Antibody mutations against an HTH luxR-type domain-containing protein

The target is an HTH luxR-type domain-containing protein: MEDFAPEVVCEVYELGSRRQAPSAAKELTTRQVTIGRLMATGAKDAAIARQLGLSLRTVRSEISALIAGLGARSRFQAGCLLVRRFG

The starting antibody Fv, with each chain numbered sequentially: VH: QVQLVESGGGVVQPGRSLRLSCAASGFTFSSYHMHWVRQAPGKGLEWVAVMFSEFNAKDYVDSVKGRFTISRDNSKNTLYLQMNRLRAEDTAVYYCARVRKYSPSLRPSPGYRIIDVWGQGTTVTVSS VL: DIQMTQSPSSLSASVGDRVTITCRASQGNSYSLGWYQQKPGKAPKRLIYAASNLDSGVPSRFSGSGSGTEFTLTISSVQPEDFVTYYCLQKSFGHLTFGGGTKVEIK

All structures and binding outcomes here are computed predictions rather than measurements.

Problem. Trial 1 makes heavy-chain Arg113Gly in CDR-H3 and light-chain Gly94Ser in CDR-L3. How does it compare with the starting design, our first incumbent?

Solution. The pair is predicted to destabilize the complex, so the incumbent stays. Glycine cannot keep the salt bridge from heavy-chain Arg113 to target Glu7, and light-chain Ser94 only grazes the target. Light-chain hydrogen bonds to the backbone of target Asp3 and Gly87 also disappear. New packing elsewhere apparently fails to compensate.

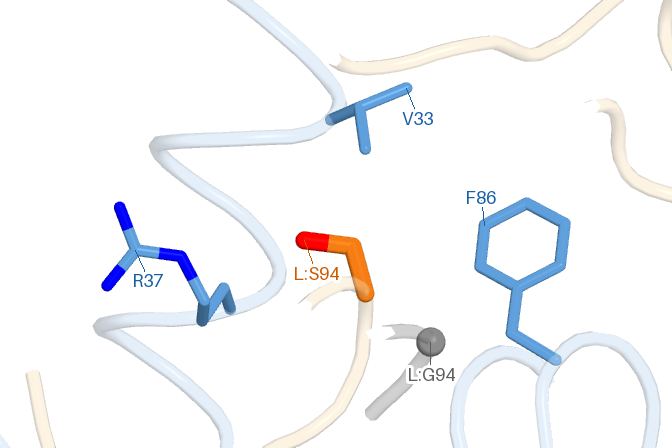
Light-chain Gly94Ser beside target Val33, Arg37 and Phe86, with the old residue gray, the new one orange and the target blue. Here and below, any dashes link polar atoms that lie close in one sampled model; the text follows the consensus of the predictions, so the two can differ.

Problem. What follows in trial 2 from heavy-chain Glu54Tyr and Asp59Tyr in CDR-H2, plus light-chain Tyr31His in CDR-L1?

Solution. These mutations are predicted to destabilize the complex greatly, leaving no reliable pose. Tyrosine lacks the charge that paired heavy-chain Glu54 with target Arg85. Histidine offers less surface than light-chain Tyr31, which lay against target Asp3, Phe4 and Ala5. Either loss could matter, as could added bulk at heavy-chain 59.

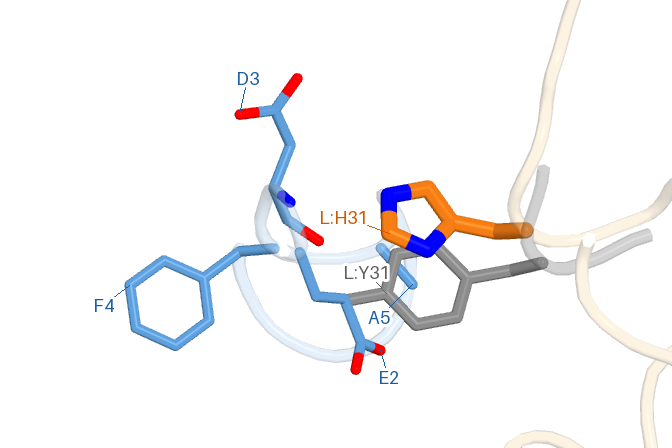
Light-chain Tyr31His with target Glu2, Asp3, Phe4 and Ala5.

Problem. Trial 3 tries heavy-chain Tyr102Asn and Arg107Phe, both in CDR-H3. What happens?

Solution. Predicted stability is essentially unchanged, and the incumbent remains. Both heavy-chain positions give up their bonds to target Glu11, including the Arg107 salt bridge. Heavy-chain Asn102 instead hydrogen-bonds to target Glu7 and the Arg84 backbone, which may offset the loss.

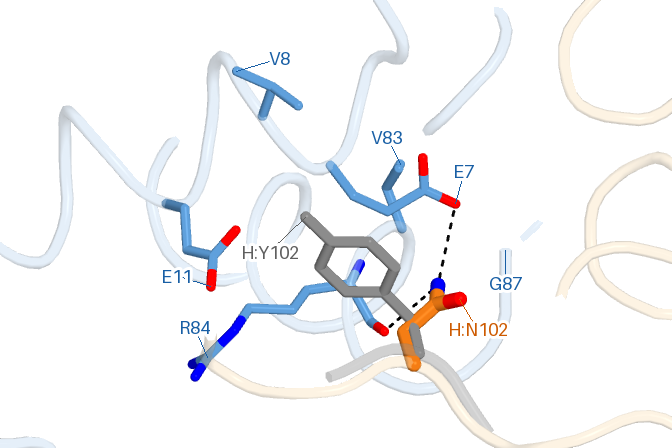
Heavy-chain Tyr102Asn among target Glu7, Val8, Glu11, Val83, Arg84 and Gly87.

Problem. How does trial 4 fare with heavy-chain Phe52Leu in CDR-H2 and Tyr102Met?

Solution. A large destabilization is predicted, and the antibody cannot be placed with confidence. Heavy-chain Phe52 rested against target Phe86, an aromatic pairing that leucine cannot reproduce. Methionine also lacks the hydroxyl with which heavy-chain Tyr102 could bond to target Glu11. The two effects cannot be separated.

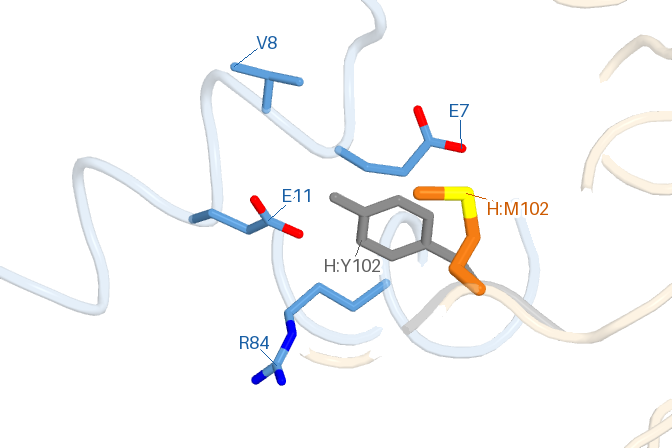
Heavy-chain Tyr102Met, laid onto the earlier pose, with target Glu7, Val8, Glu11 and Arg84.

Problem. Trial 5 combines heavy-chain Phe52Tyr and Ala57Leu in CDR-H2. What is the effect?

Solution. The combination is predicted to destabilize the complex severely, with no dependable pose. Both original residues touched target Phe86, and both replacements are larger. Crowding around that ring is a reasonable guess.

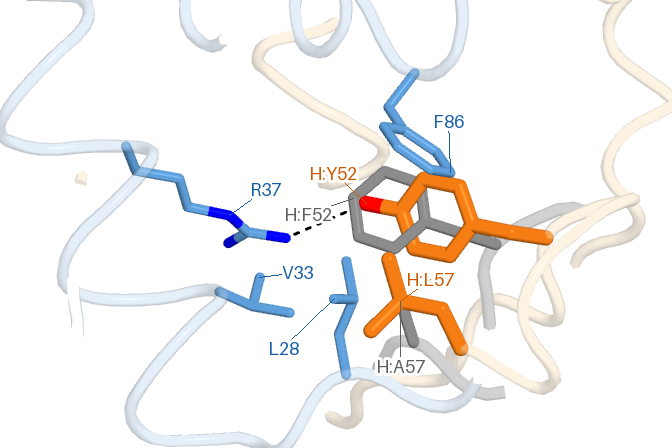
Heavy-chain Ala57Leu and Phe52Tyr near target Leu28, Val33, Arg37 and Phe86.

Problem. What comes of heavy-chain Glu54Ser and Lys58Gly in CDR-H2, with light-chain Phe93Tyr in CDR-L3, in trial 6?

Solution. The set is predicted to destabilize the complex sharply, and its placement is uncertain. Serine removes the charge facing target Arg85, while glycine may loosen CDR-H2. Light-chain Phe93 sat among target Gly36, Arg37, Ala40, Leu82 and Phe86, a largely nonpolar site that may not welcome a hydroxyl.

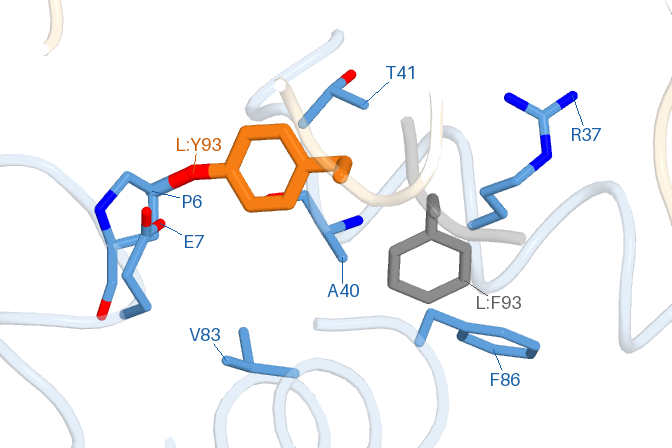
Light-chain Phe93Tyr with target Pro6, Glu7, Arg37, Ala40, Thr41, Val83 and Phe86.

Problem. Trial 7 joins heavy-chain Phe52Leu and Tyr102Leu with light-chain Gly94Ser. How does it do?

Solution. The prediction is a strongly destabilized complex without a credible pose. As in trial 4, the heavy-chain ring facing target Phe86 is gone and the residue facing target Glu7 and Glu11 becomes nonpolar. Because these changes recur together, neither can be singled out.

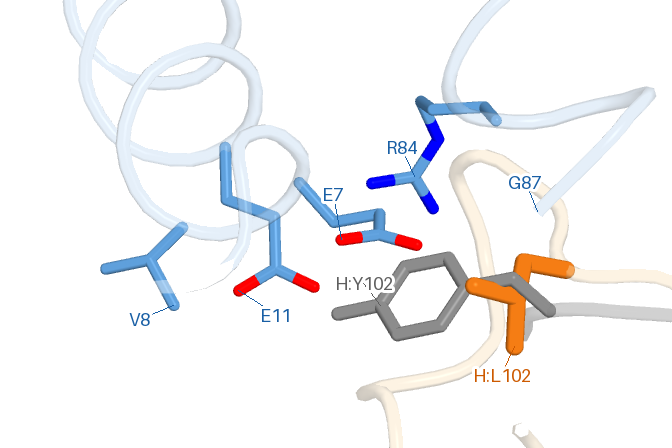
Heavy-chain Tyr102Leu with target Glu7, Val8, Glu11, Arg84 and Gly87.

Problem. What do heavy-chain Tyr102Ile and Arg113Lys, with light-chain His95Asn in CDR-L3, do in trial 8?

Solution. They are predicted to destabilize the complex and are dropped. Heavy-chain Ile102 loses the bond to target Glu11, and Lys113, though still positive, forms no salt bridge with target Glu7. Target Arg37 loses both its hydrogen bond to light-chain His95 and its salt bridge to light-chain Asp1. This broad loss of polar contacts probably explains the result.

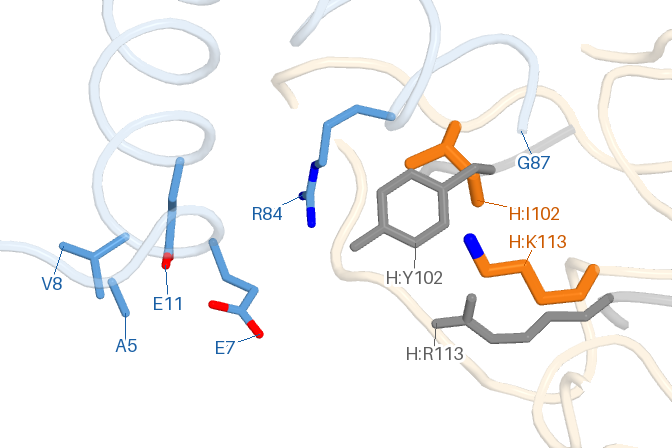
Heavy-chain Tyr102Ile and Arg113Lys with target Ala5, Glu7, Val8, Glu11, Arg84 and Gly87.

Problem. Trial 9 makes heavy-chain Phe55Leu in CDR-H2, with Pro104Tyr and Arg107Glu in CDR-H3. What results?

Solution. The predicted complex is about as stable as before, so the starting design remains the incumbent. Heavy-chain Leu55 keeps the backbone hydrogen bond to target Leu28 and stays against Leu28 and Phe86, exchanging target Leu70 for Ala25. Heavy-chain Tyr104 only skims the target, and Glu107 has no lasting contact. The salt bridge to target Glu11 again seems dispensable.

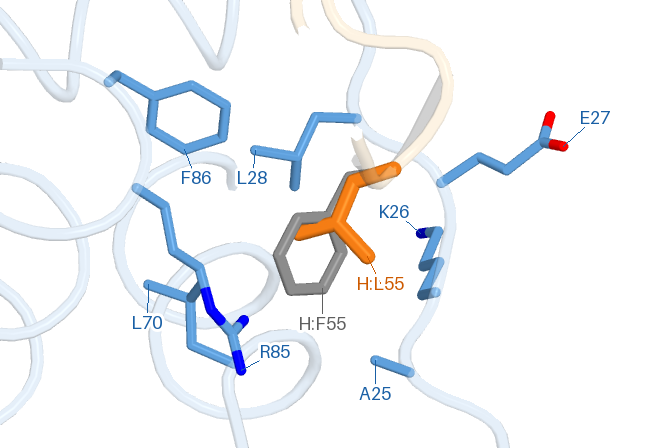
Heavy-chain Phe55Leu with target Ala25, Lys26, Glu27, Leu28, Leu70, Arg85 and Phe86.

Problem. How does trial 10 fare with heavy-chain His33Asn in CDR-H1, heavy-chain Asp59Ser and light-chain Phe93Leu?

Solution. The trio is predicted to stabilize the complex and becomes the incumbent. Light-chain Leu93 nestles against target Arg37, Ala40 and Val83, and the backbones of light-chain Ser92 and Leu93 now hydrogen-bond to target Arg37. The smaller side chain may let the loop settle closer. Heavy-chain Asn33 loses the histidine's bond to the target Arg85 backbone, and heavy-chain 59 remains marginal. No mutation earns the credit alone.

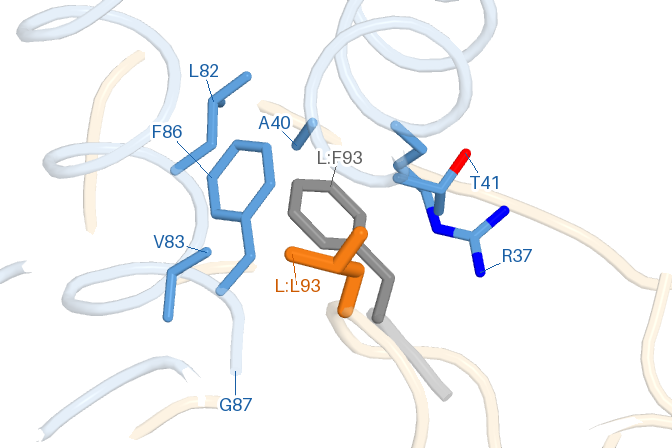
Light-chain Phe93Leu with target Arg37, Ala40, Thr41, Leu82, Val83, Phe86 and Gly87.

Problem. Trial 11 adds heavy-chain Ala57Val and, in CDR-H3, Tyr112Glu. What follows?

Solution. The pair is predicted to destabilize the complex greatly, and no convincing pose emerges. Branched valine may crowd target Phe86, as leucine may have in trial 5. Heavy-chain Tyr112 had no persistent contact, but glutamate there could be repelled by target Glu7.

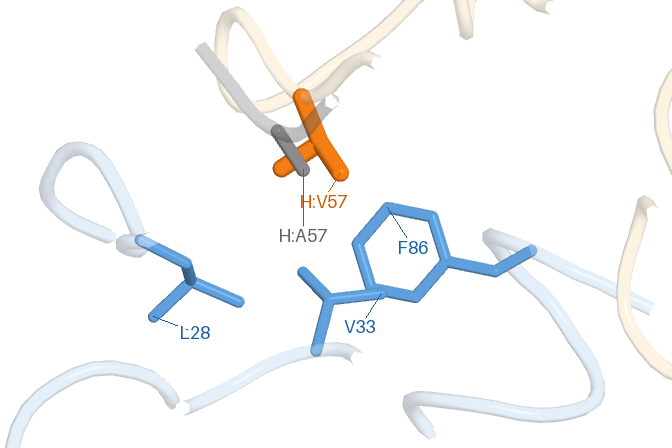
Heavy-chain Ala57Val near target Leu28, Val33 and Phe86.

Problem. What happens in trial 12 with heavy-chain Ser31Asp and Asn33His in CDR-H1, plus light-chain Leu93Phe?

Solution. Destabilization is predicted, and the incumbent holds. Heavy-chain His33 recovers its bond to the target Arg85 backbone, while heavy-chain 31 stays out of contact. Light-chain Phe93 touches the same residues as leucine, but the backbone bonds from light-chain 92 and 93 to target Arg37 vanish. This supports a role for leucine without isolating it.

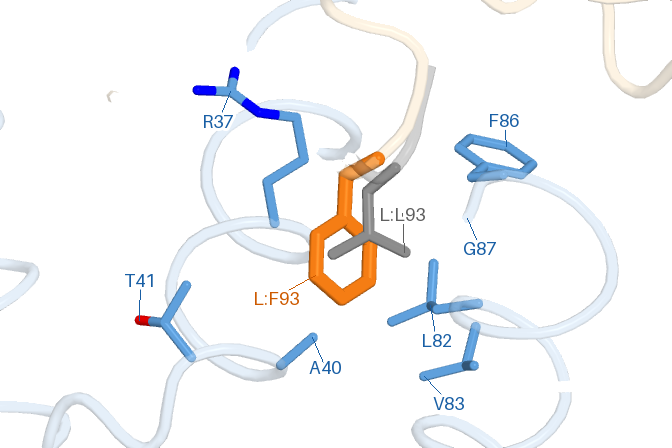
Light-chain Leu93Phe with target Arg37, Ala40, Thr41, Leu82, Val83, Phe86 and Gly87.

Problem. Trial 13 pairs heavy-chain Glu54Asp with Pro110Tyr in CDR-H3. How does it compare?

Solution. Little change in stability is predicted, and neither mutation is kept. Heavy-chain Asp54 preserves the salt bridge to target Arg85. Heavy-chain Tyr110 reaches target Glu7, Val8, Glu11 and Val83 and bonds to the Glu7 backbone, where proline had no stable contact. The contacts do not explain why this brings no gain.

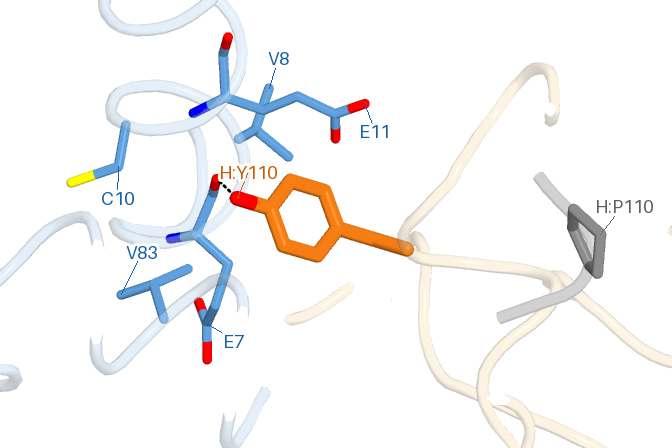
Heavy-chain Pro110Tyr, with the old binder laid onto the new pose, beside target Glu7, Val8, Cys10, Glu11 and Val83.

Problem. Trial 14 pairs heavy-chain Glu54Asp with Arg100Pro in CDR-H3. How does it compare?

Solution. These mutations are predicted to stabilize the complex, and both pass into a new incumbent. Heavy-chain Asp54 keeps the salt bridge and now also packs against target Arg85. Heavy-chain 100 has no steady contact before or after, yet heavy-chain Lys101 gains target Arg85, Tyr102 gains target Gly87, and Tyr112 hydrogen-bonds to target Glu7. Light-chain Lys91 loses its bond to target Gly87. Proline may help by shaping CDR-H3, though it is never tested alone.

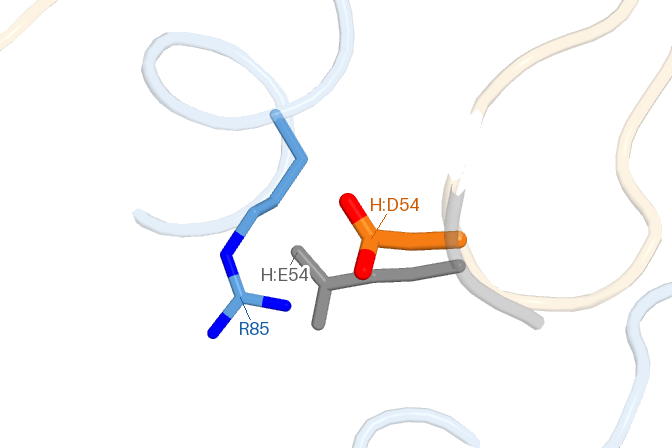
Heavy-chain Glu54Asp beside target Arg85.

Problem. What do heavy-chain Pro104Gly, light-chain Asn29Thr in CDR-L1 and light-chain Ser92Gly in CDR-L3 do in trial 15?

Solution. They are predicted to destabilize the complex substantially. The pose shifts, and heavy-chain 104 leaves target Arg84, light-chain 29 loses its bond to the target Phe4 backbone, and light-chain 92 loses its backbone bond to target Arg37. Despite new bonds elsewhere, the added glycines may leave the loops too flexible.

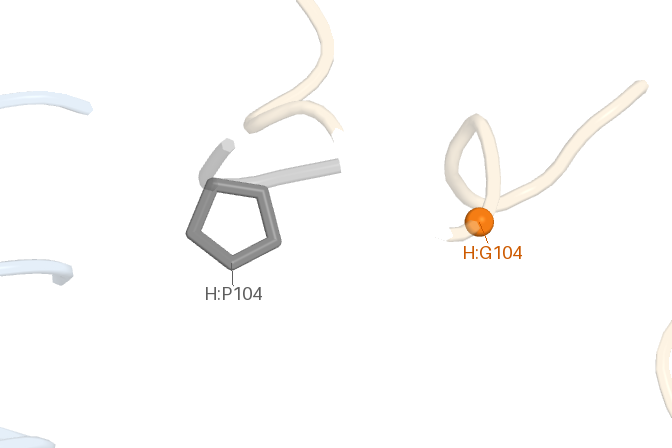
Heavy-chain Pro104Gly, with the old binder laid onto the new pose and no target residue close enough to draw.

Problem. Trial 16 tries heavy-chain Phe55Met with light-chain Ser30Asp in CDR-L1. What is the outcome?

Solution. The pair is predicted to destabilize the complex heavily. Heavy-chain Met55 keeps the backbone bond to target Leu28 and still touches Leu28 and Leu70. Light-chain Asp30, however, loses serine's hydrogen bonds to target Asp3, plausibly because like charges repel. Heavy-chain packing against target Arg85 and Gly87 also recedes.

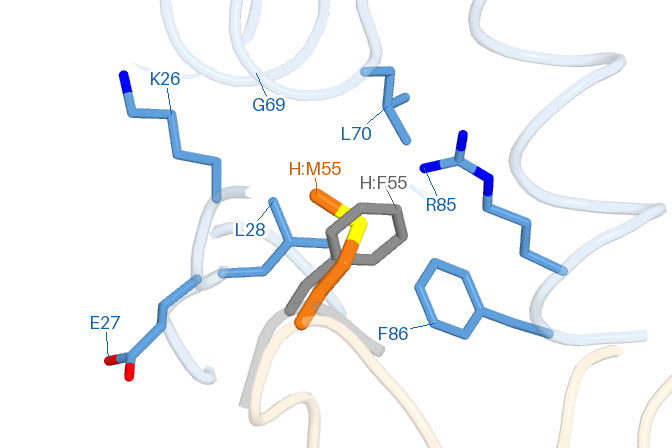
Heavy-chain Phe55Met with target Lys26, Glu27, Leu28, Gly69, Leu70, Arg85 and Phe86.

Problem. How does trial 17 fare with heavy-chain Ser59Arg and Tyr102Asn?

Solution. A major destabilization is predicted, with no trustworthy pose, so the incumbent stays. Heavy-chain Ser59 only brushed target Val33, and a long, positive arginine could clash there or repel target Arg37. Heavy-chain Asn102 was tolerated in trial 3, but in this design it replaces a ring resting on target Gly87, so either mutation could be responsible.

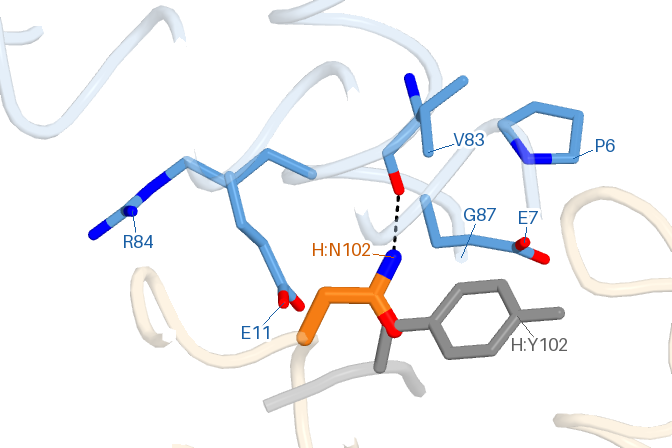
Heavy-chain Tyr102Asn with target Pro6, Glu7, Glu11, Val83, Arg84 and Gly87.

The best design overall comes from trial 14 and carries heavy-chain His33Asn, Glu54Asp, Asp59Ser and Arg100Pro with light-chain Phe93Leu. It is predicted to form a far more stable complex than the starting design, with moderate confidence in the interface.

Its sequence is: VH: QVQLVESGGGVVQPGRSLRLSCAASGFTFSSYNMHWVRQAPGKGLEWVAVMFSDFNAKSYVDSVKGRFTISRDNSKNTLYLQMNRLRAEDTAVYYCARVPKYSPSLRPSPGYRIIDVWGQGTTVTVSS VL: DIQMTQSPSSLSASVGDRVTITCRASQGNSYSLGWYQQKPGKAPKRLIYAASNLDSGVPSRFSGSGSGTEFTLTISSVQPEDFVTYYCLQKSLGHLTFGGGTKVEIK

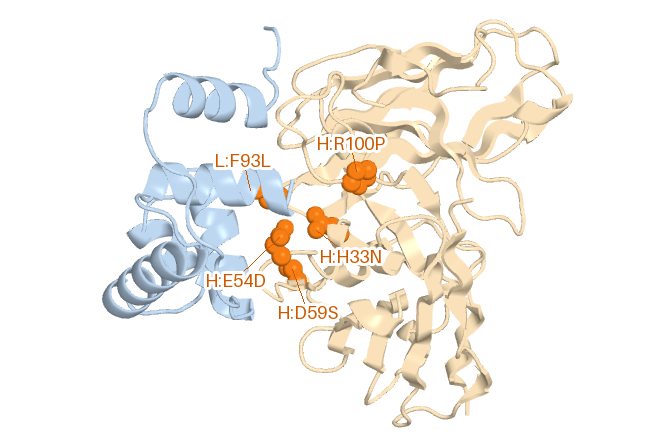
The whole final complex, with the target pale blue, the binder pale orange and side chains that differ from the start as orange spheres.

The predictions favor a binder that surrounds target Arg84 through Gly87, although every lesson comes from mutations made in groups. Target Arg85 suits an acid at heavy-chain 54, and in the final design its backbone bonds to heavy-chain Asn33. Target Phe86 suits phenylalanine at heavy-chain 52 and a small alanine at 57. Heavy-chain 55 needs to keep its hydrophobic fit and backbone bond at target Leu28, with heavy-chain Asn56 bonding to target Glu27. In CDR-H3, the favored design has prolines at 100 and 104, Tyr102 against target Gly87 and Tyr112 bonded to target Glu7.

On the light-chain side, the predictions favor leucine over an aromatic ring at 93, against target Ala40 and Val83. Target Arg37 is held by light-chain Asp1, His95 and the backbone at 92 and 93, while light-chain Asn29, Ser30 and Tyr31 hold target Asp3 through Ala5. They disfavor acids near target Asp3 or Glu7, neutral residues at heavy-chain 54, bulk at heavy-chain 57 or 59, aliphatic residues at heavy-chain 102, and new glycines in the contacting loops.